# Fitting a helical minibinder to CheW

How does a small helical protein grip a surface that mixes hydrocarbon with exposed backbone and charge? Nonpolar side chains gain from being covered, but polar groups stripped of water need new partners. That is the problem at this site on the purine-binding chemotaxis protein CheW from Sporomusaceae.

Our target has this sequence: MVEGSLRSDTILSQIGSRSQAEKIVEIDEKMINFLVFQLGKYLFAFHGSQAREILPFTGITWIPGATALIPGVINVRGDVAAVLDLKQVLSISETGRGVTGGFFVMVREGDGRNGILVDNIVDVVDVPVSANVQLLPTMDERFRRFASSQFEYENKMVTVLDVVWIIEKVNS

Our 75-residue binder starts as: GREAKIELAVDQNLAYARAVAPDLKDVVGDDPDNQTIFLFILLSVFLGNNPELGVDREELEEIKRRSVARARAAQ

Predicted complex (target, then binder):
Amino acid sequence: MVEGSLRSDTILSQIGSRSQAEKIVEIDEKMINFLVFQLGKYLFAFHGSQAREILPFTGITWIPGATALIPGVINVRGDVAAVLDLKQVLSISETGRGVTGGFFVMVREGDGRNGILVDNIVDVVDVPVSANVQLLPTMDERFRRFASSQFEYENKMVTVLDVVWIIEKVNS
Amino acid sequence: GREAKIELAVDQNLAYARAVAPDLKDVVGDDPDNQTIFLFILLSVFLGNNPELGVDREELEEIKRRSVARARAAQ
């Protein structure tokens, strides 16, 4: 067990307590994969690991009496999934992008049975942990309760959403 | 009480499922796993329409369990 016998911080970090230098390097080089998408004029992201797959819009079977948040269901290769209208969750009233359907982001939470309706898929990016910052005080308050962080993408702010929290809130 | 709330939610969820089944039969089909997920989706819709019920986590899981059991017994 190599600990504190060479360089205290370095040794302690390596044997269940890895070196401080290695922790710093791993943190500084650690990248977070994000799926960047668009709702109206706003950019958002999910952690890439939370997305199972992305499907182009092919139609929604509407549930009679449905809420605006869960307007209907889709069937993906024999598996039924709820459609969550993320614009409704975030109170984004912007219309007129002309996107008839957009895309479904099929998420892993809920046994993979949730499809998040979004307007466009923008990119999949790796962002250094240091560039993924706390929410700005000036961010739109509608998004704050579902947001975990922000980062810049091509000179625009991207708001990272907590998809697990969103699904839990919609289902409660 | 608590038991009455659970039973109300189960009864209403199953009534809802029966009412909408003809409209969603082609999407849901006969697969028991899909039928179970569908019941859970409908429960979320029902609870969203009735937020005053204030169902907690344990009540939710019991409502899910009873809904599935009762639906399968009717088949």

Every structure and every change in binding here is a prediction, and none is a measurement. Substitutions are always in the binder, and each variant is built from, and compared with, the best design so far.

## 1. I37→Q and L60→Y

Together, I37→Q and L60→Y are predicted to impair binding severely. Beforehand, I37 on helix 2 rests against target R113, while L60 on helix 3 has no consistent contact with CheW. The variant cannot be placed reliably on the target, and we cannot apportion the blame. We keep the starting design.

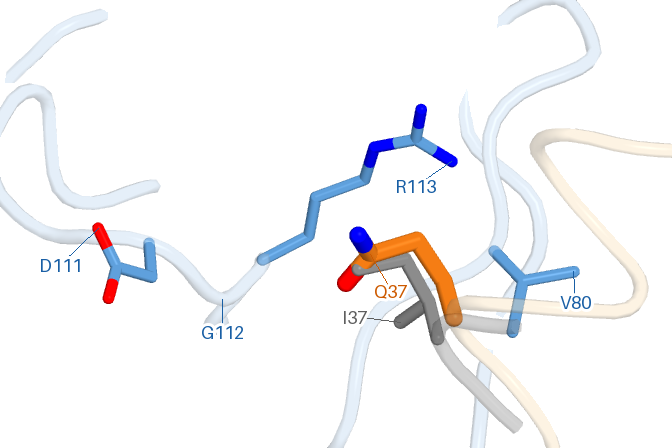
I37→Q is shown near target V80, D111, G112 and R113, with the old side chain gray, the new one orange and target residues blue. Only one of the repeated predictions is pictured each time, with dashes for its possible hydrogen bonds; the text follows the consensus of the predictions, so the two can differ.

## 2. D23→Y and A69→E

With D23→Y and A69→E, computed binding goes up. Position 23 on helix 1 only grazes target P64, as either aspartate or tyrosine, and position 69 on helix 3 has no regular partner on CheW. The contacts leave the gain unexplained, but both substitutions go forward.

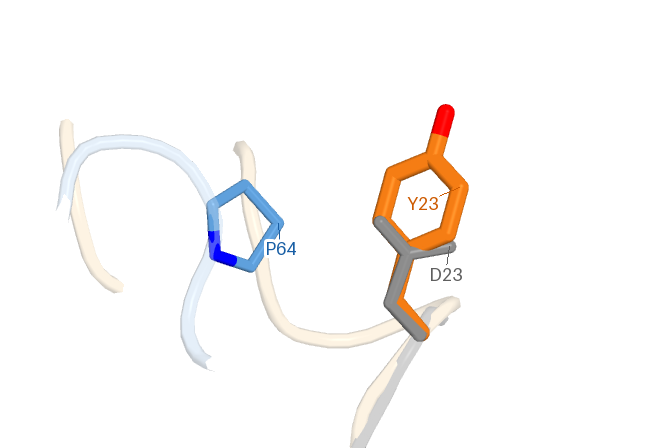
D23→Y is shown beside target P64.

## 3. V20→I and Y23→M

The helix 1 pair V20→I and Y23→M is far inferior by the score. Isoleucine still lies against target P64, but methionine loses tyrosine's glancing touch there. Elsewhere, binder Y16 and I37 gain packing, while binder L24 leaves target T61 and binder N34 loses its hydrogen bond to target R113. Perhaps changes around the proline disturb the wider fit. Neither is kept.

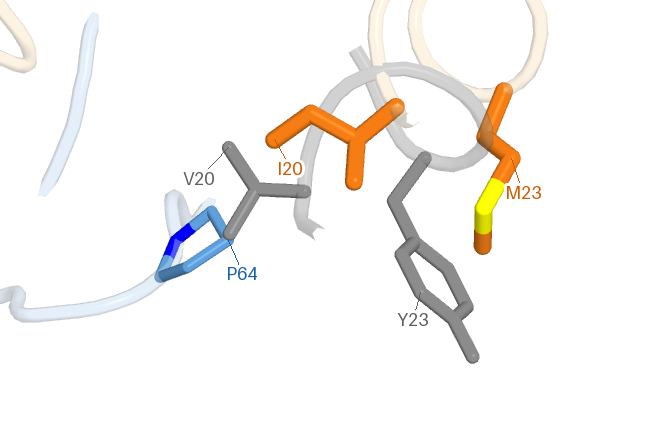
V20→I and Y23→M appear with target P64.

## 4. L24→I and N34→Q

Combining L24→I with N34→Q sends computed binding sharply down. On helix 1, isoleucine only brushes target T61, where leucine packs. On helix 2, N34 hydrogen-bonds to target R113 and to the backbone of target G78 and V80. Glutamine, one methylene longer, keeps the V80 bond and adds one to target D79, but loses the other two. That extra reach may be a poor fit, although L24→I could also contribute. We discard both.

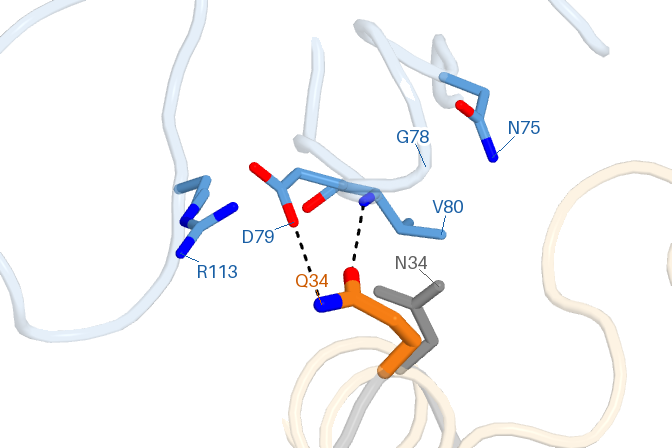
N34→Q is drawn among target N75, G78, D79, V80 and R113.

## 5. L47→E and N49→P

L47→E and N49→P, both on helix 2, are predicted to diminish binding greatly. L47 lightly touches target N171, and N49 hydrogen-bonds to the backbone of target G65. No trustworthy complex emerges for the variant. Proline cannot donate a hydrogen bond and tends to disrupt helices, so it is a plausible cause, though the new charge may matter too. Both are dropped.

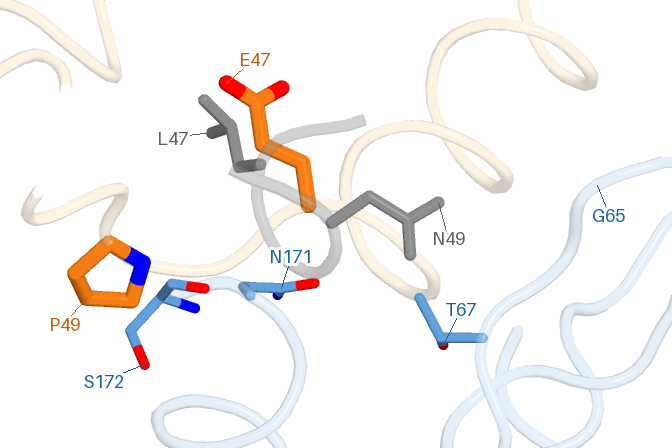
N49→P and L47→E are overlaid on the earlier design's pose, with target G65, T67, N171 and S172.

## 6. I37→G and N49→D

Computed binding falls steeply with I37→G and N49→D, and the binder's placement becomes uncertain. Glycine removes the side chain that meets target R113 and may loosen helix 2. Aspartate resembles asparagine in shape but lacks its amide donor, which the backbone of target G65 probably needs. Either could explain the loss, and neither is retained.

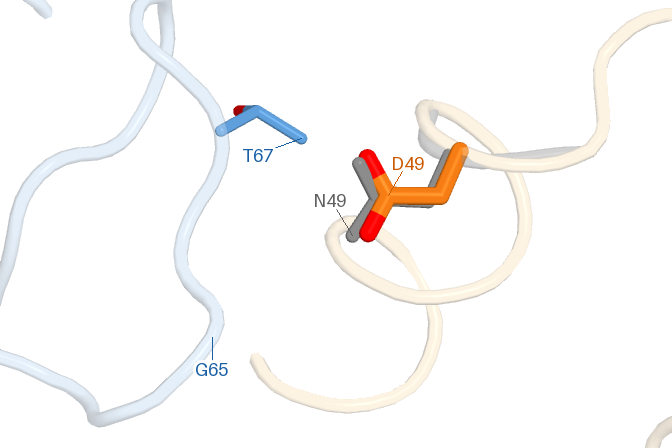
N49→D is overlaid on the earlier design's pose beside target G65 and T67.

## 7. V45→A and R57→W

The variant carrying V45→A and R57→W is markedly inferior by the score. V45 on helix 2 nestles against target loop residues A66 and I70, while R57 on helix 3 forms a salt bridge with target E168. Lacking a dependable model of the new complex, we can only infer that less nonpolar coverage, the missing charge pair, or both are costly. We leave this variant behind.

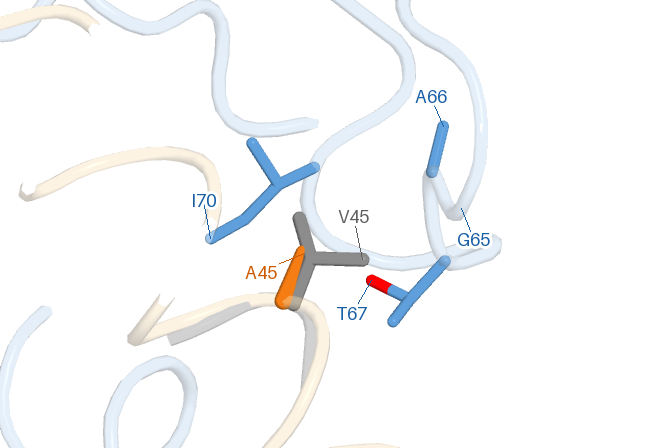
V45→A is shown with target G65, A66, T67 and I70.

## 8. N34→S

On its own, N34→S is predicted to impair binding severely, leaving no well-defined bound arrangement. Here we can assign the effect to one position. Besides making its hydrogen bonds, N34 fits against target D79 and V80. Serine is polar too, but its short hydroxyl side chain probably cannot span the partners that an amide reaches. Asparagine stays.

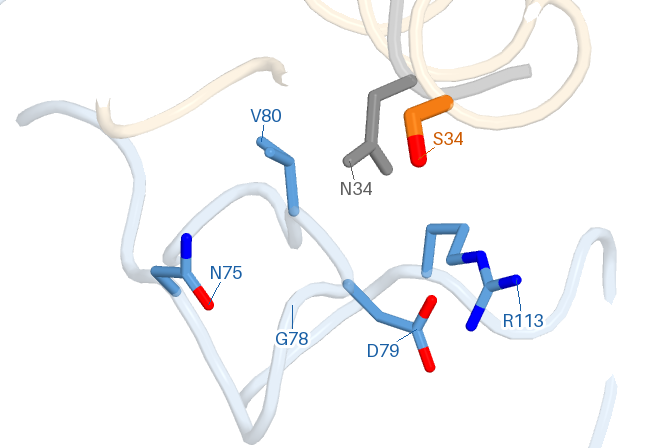
N34→S appears among target N75, G78, D79, V80 and R113.

## 9. L8→A and I37→Q

L8→A with I37→Q is predicted to improve binding. Position 8 on helix 1 makes no persistent target contact before or after. Q37 still lies along target R113 and also reaches target V80, so its methylenes and polar tip may suit this mixed patch. Neither substitution can claim the gain alone, and both are carried forward.

Recall that variant 1 also contains I37→Q. Suspicion there now falls on L60→Y, although the surrounding sequence differs.

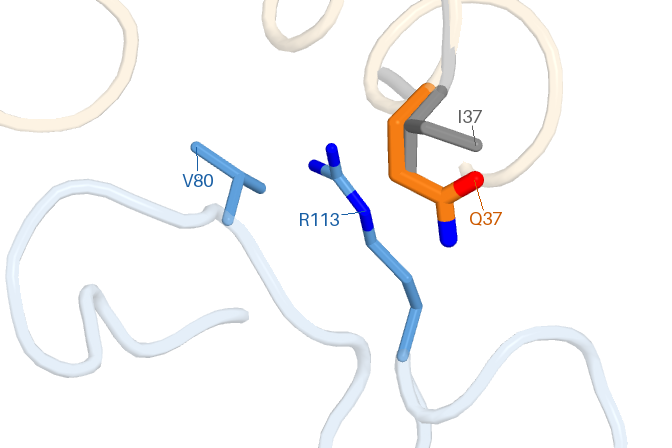
I37→Q is drawn beside target V80 and R113.

## 10. F38→L

The single substitution F38→L on helix 2 is superior by the score. Phenylalanine has no stable contact with CheW, whereas leucine just reaches target V73. Meanwhile, binder L24 loses its packing against target T61. A smaller aliphatic side chain may settle more easily beside the target strand, but so faint a contact hardly explains the gain. L38 joins the best design so far.

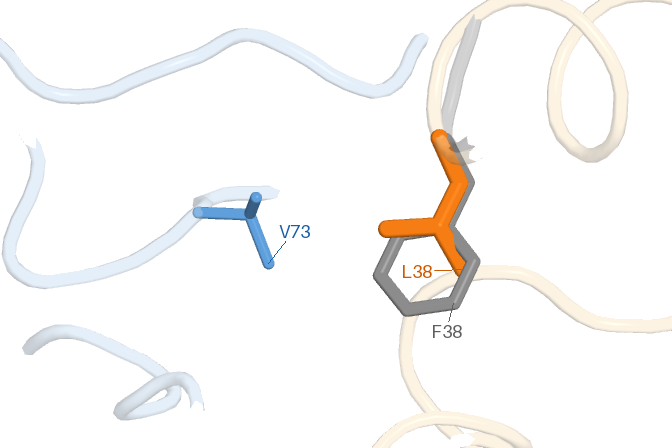
F38→L is shown next to target V73.

## 11. N34→I and S44→F

With N34→I and S44→F, computed binding goes far down, and no reliable complex is found. Isoleucine's side chain cannot make any of the hydrogen bonds of N34. Farther along helix 2, the small S44 sits against target V170, where a phenyl ring might be crowded. We keep neither.

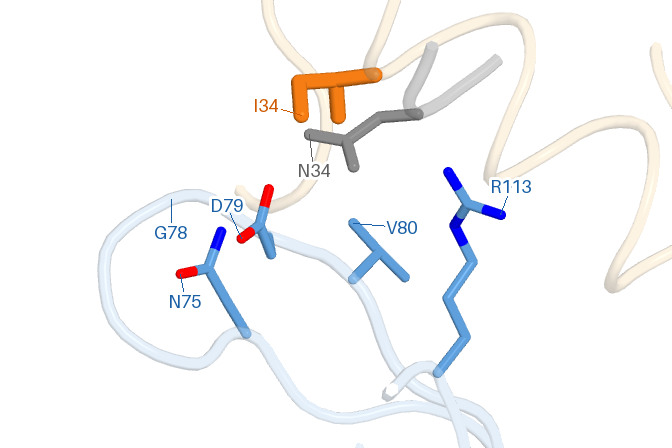
N34→I is shown with target N75, G78, D79, V80 and R113.

## 12. D31→S and S44→P

D31→S and S44→P are predicted to diminish binding. Position 31, in a binder loop, loses its faint contact with target G78. Proline keeps target V170 and adds target I70 and N171, yet may strain helix 2. Binder D33 now pairs with target R113 but also approaches the negative target D79, and binder I41 replaces Q37 against target V80. Added contacts need not mean a better design, and we set this one aside.

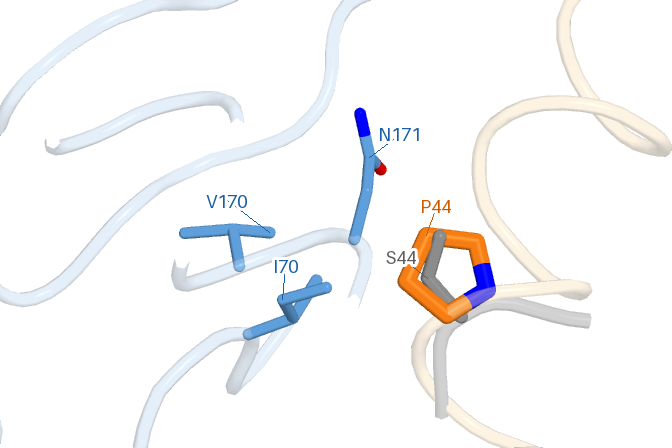
S44→P appears with target I70, V170 and N171.

## 13. Y23→K and D31→Y

Introducing Y23→K and D31→Y gives a variant much inferior by the score. In the best design so far, Y23 has come to rest against target P64, which lysine merely skims. Y31 loses the light touch on target G78. Aromatic rings often pack well against proline, so losing that pairing is a reasonable, unproven explanation. Both substitutions are rejected.

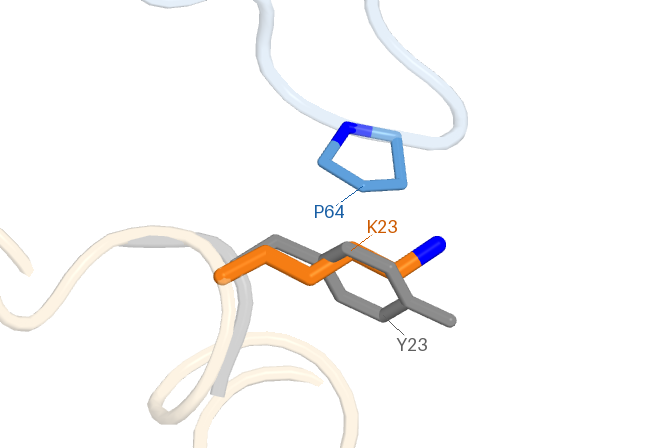
Y23→K is drawn beside target P64.

## 14. D33→E and N34→H

The helix 2 neighbours D33→E and N34→H are predicted to impair binding heavily. Position 33 loses a marginal contact with target R113. Histidine packs against target G78 and bonds to its backbone, but gives up target D79, V80 and R113. Binder Q37 trades packing on target V80 for a hydrogen bond to its backbone, apparently too little compensation. We retain D33 and N34.

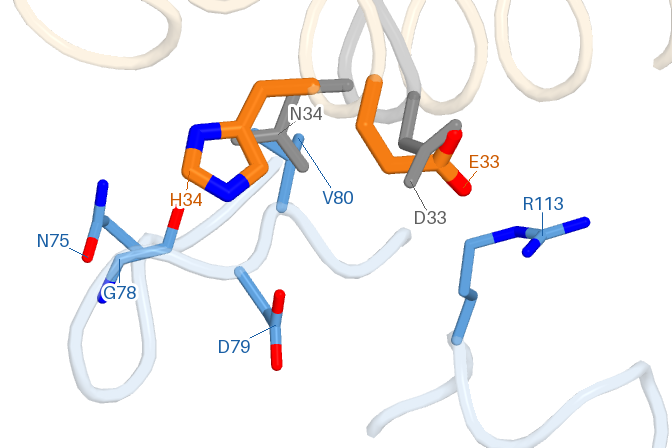
N34→H and D33→E are shown with target N75, G78, D79, V80 and R113.

## 15. V28→L and L42→A

After V28→L and L42→A, computed binding drops sharply, with no convincing placement on CheW. V28 on helix 1 only grazes target V80, while L42 on helix 2 packs against target I63. The larger residue may crowd one spot, or alanine may leave a gap at the other. Neither goes forward.

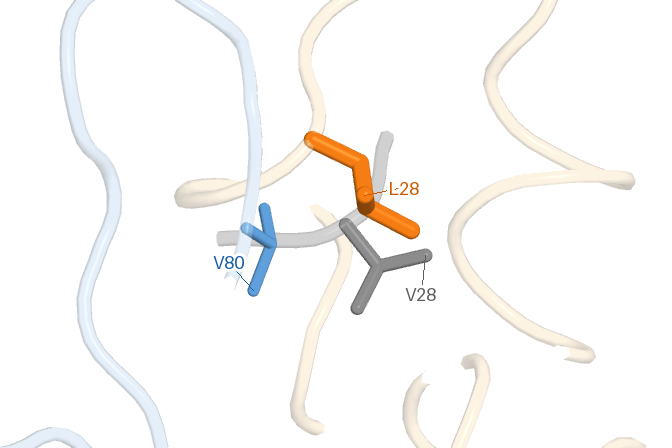
V28→L appears beside target V80.

## What CheW asks of a binder

The best design overall carries L8→A, D23→Y, I37→Q, F38→L and A69→E. It is predicted to bind far better than the starting design, with a confidently modelled interface.

Its sequence is: GREAKIEAAVDQNLAYARAVAPYLKDVVGDDPDNQTQLLFILLSVFLGNNPELGVDREELEEIKRRSVERARAAQ

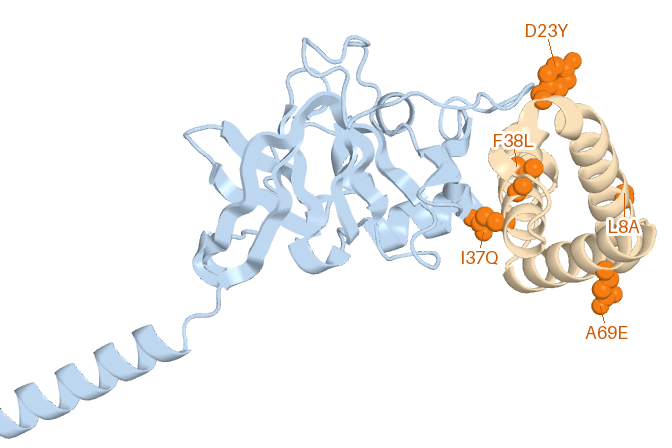
The whole final complex is shown with the target pale blue, the binder pale orange and side chains that differ from the start as orange spheres.

Most clearly, the predictions favor asparagine at binder position 34, bonding to target R113 and the backbone of target G78 and V80. Every variant replacing it fares much worse, although only serine is tested alone. Binder Y16 and N49 add hydrogen bonds to the target backbone at P64 and G65.

Around these polar contacts, the models favor close nonpolar packing. On helix 1, V20 and the aromatic Y23 cover target P64, L24 meets target I63, and V27 lies against target T61 and V73 through N75. On helix 2, I41 meets target V73 and A82, L42 meets target I63, and V45 meets target A66 and I70. Glutamine is accommodated at 37, and leucine is preferred to phenylalanine at 38. Binder S44 and L60 rest against target V170 and N171.

The predictions argue against shrinking binder positions 42 and 45, putting proline or glycine in helix 2, removing the ring at 23 or the amide at 49, and adding aromatic bulk at 44 or 60. These cautions all come from paired substitutions, so each remains an inference.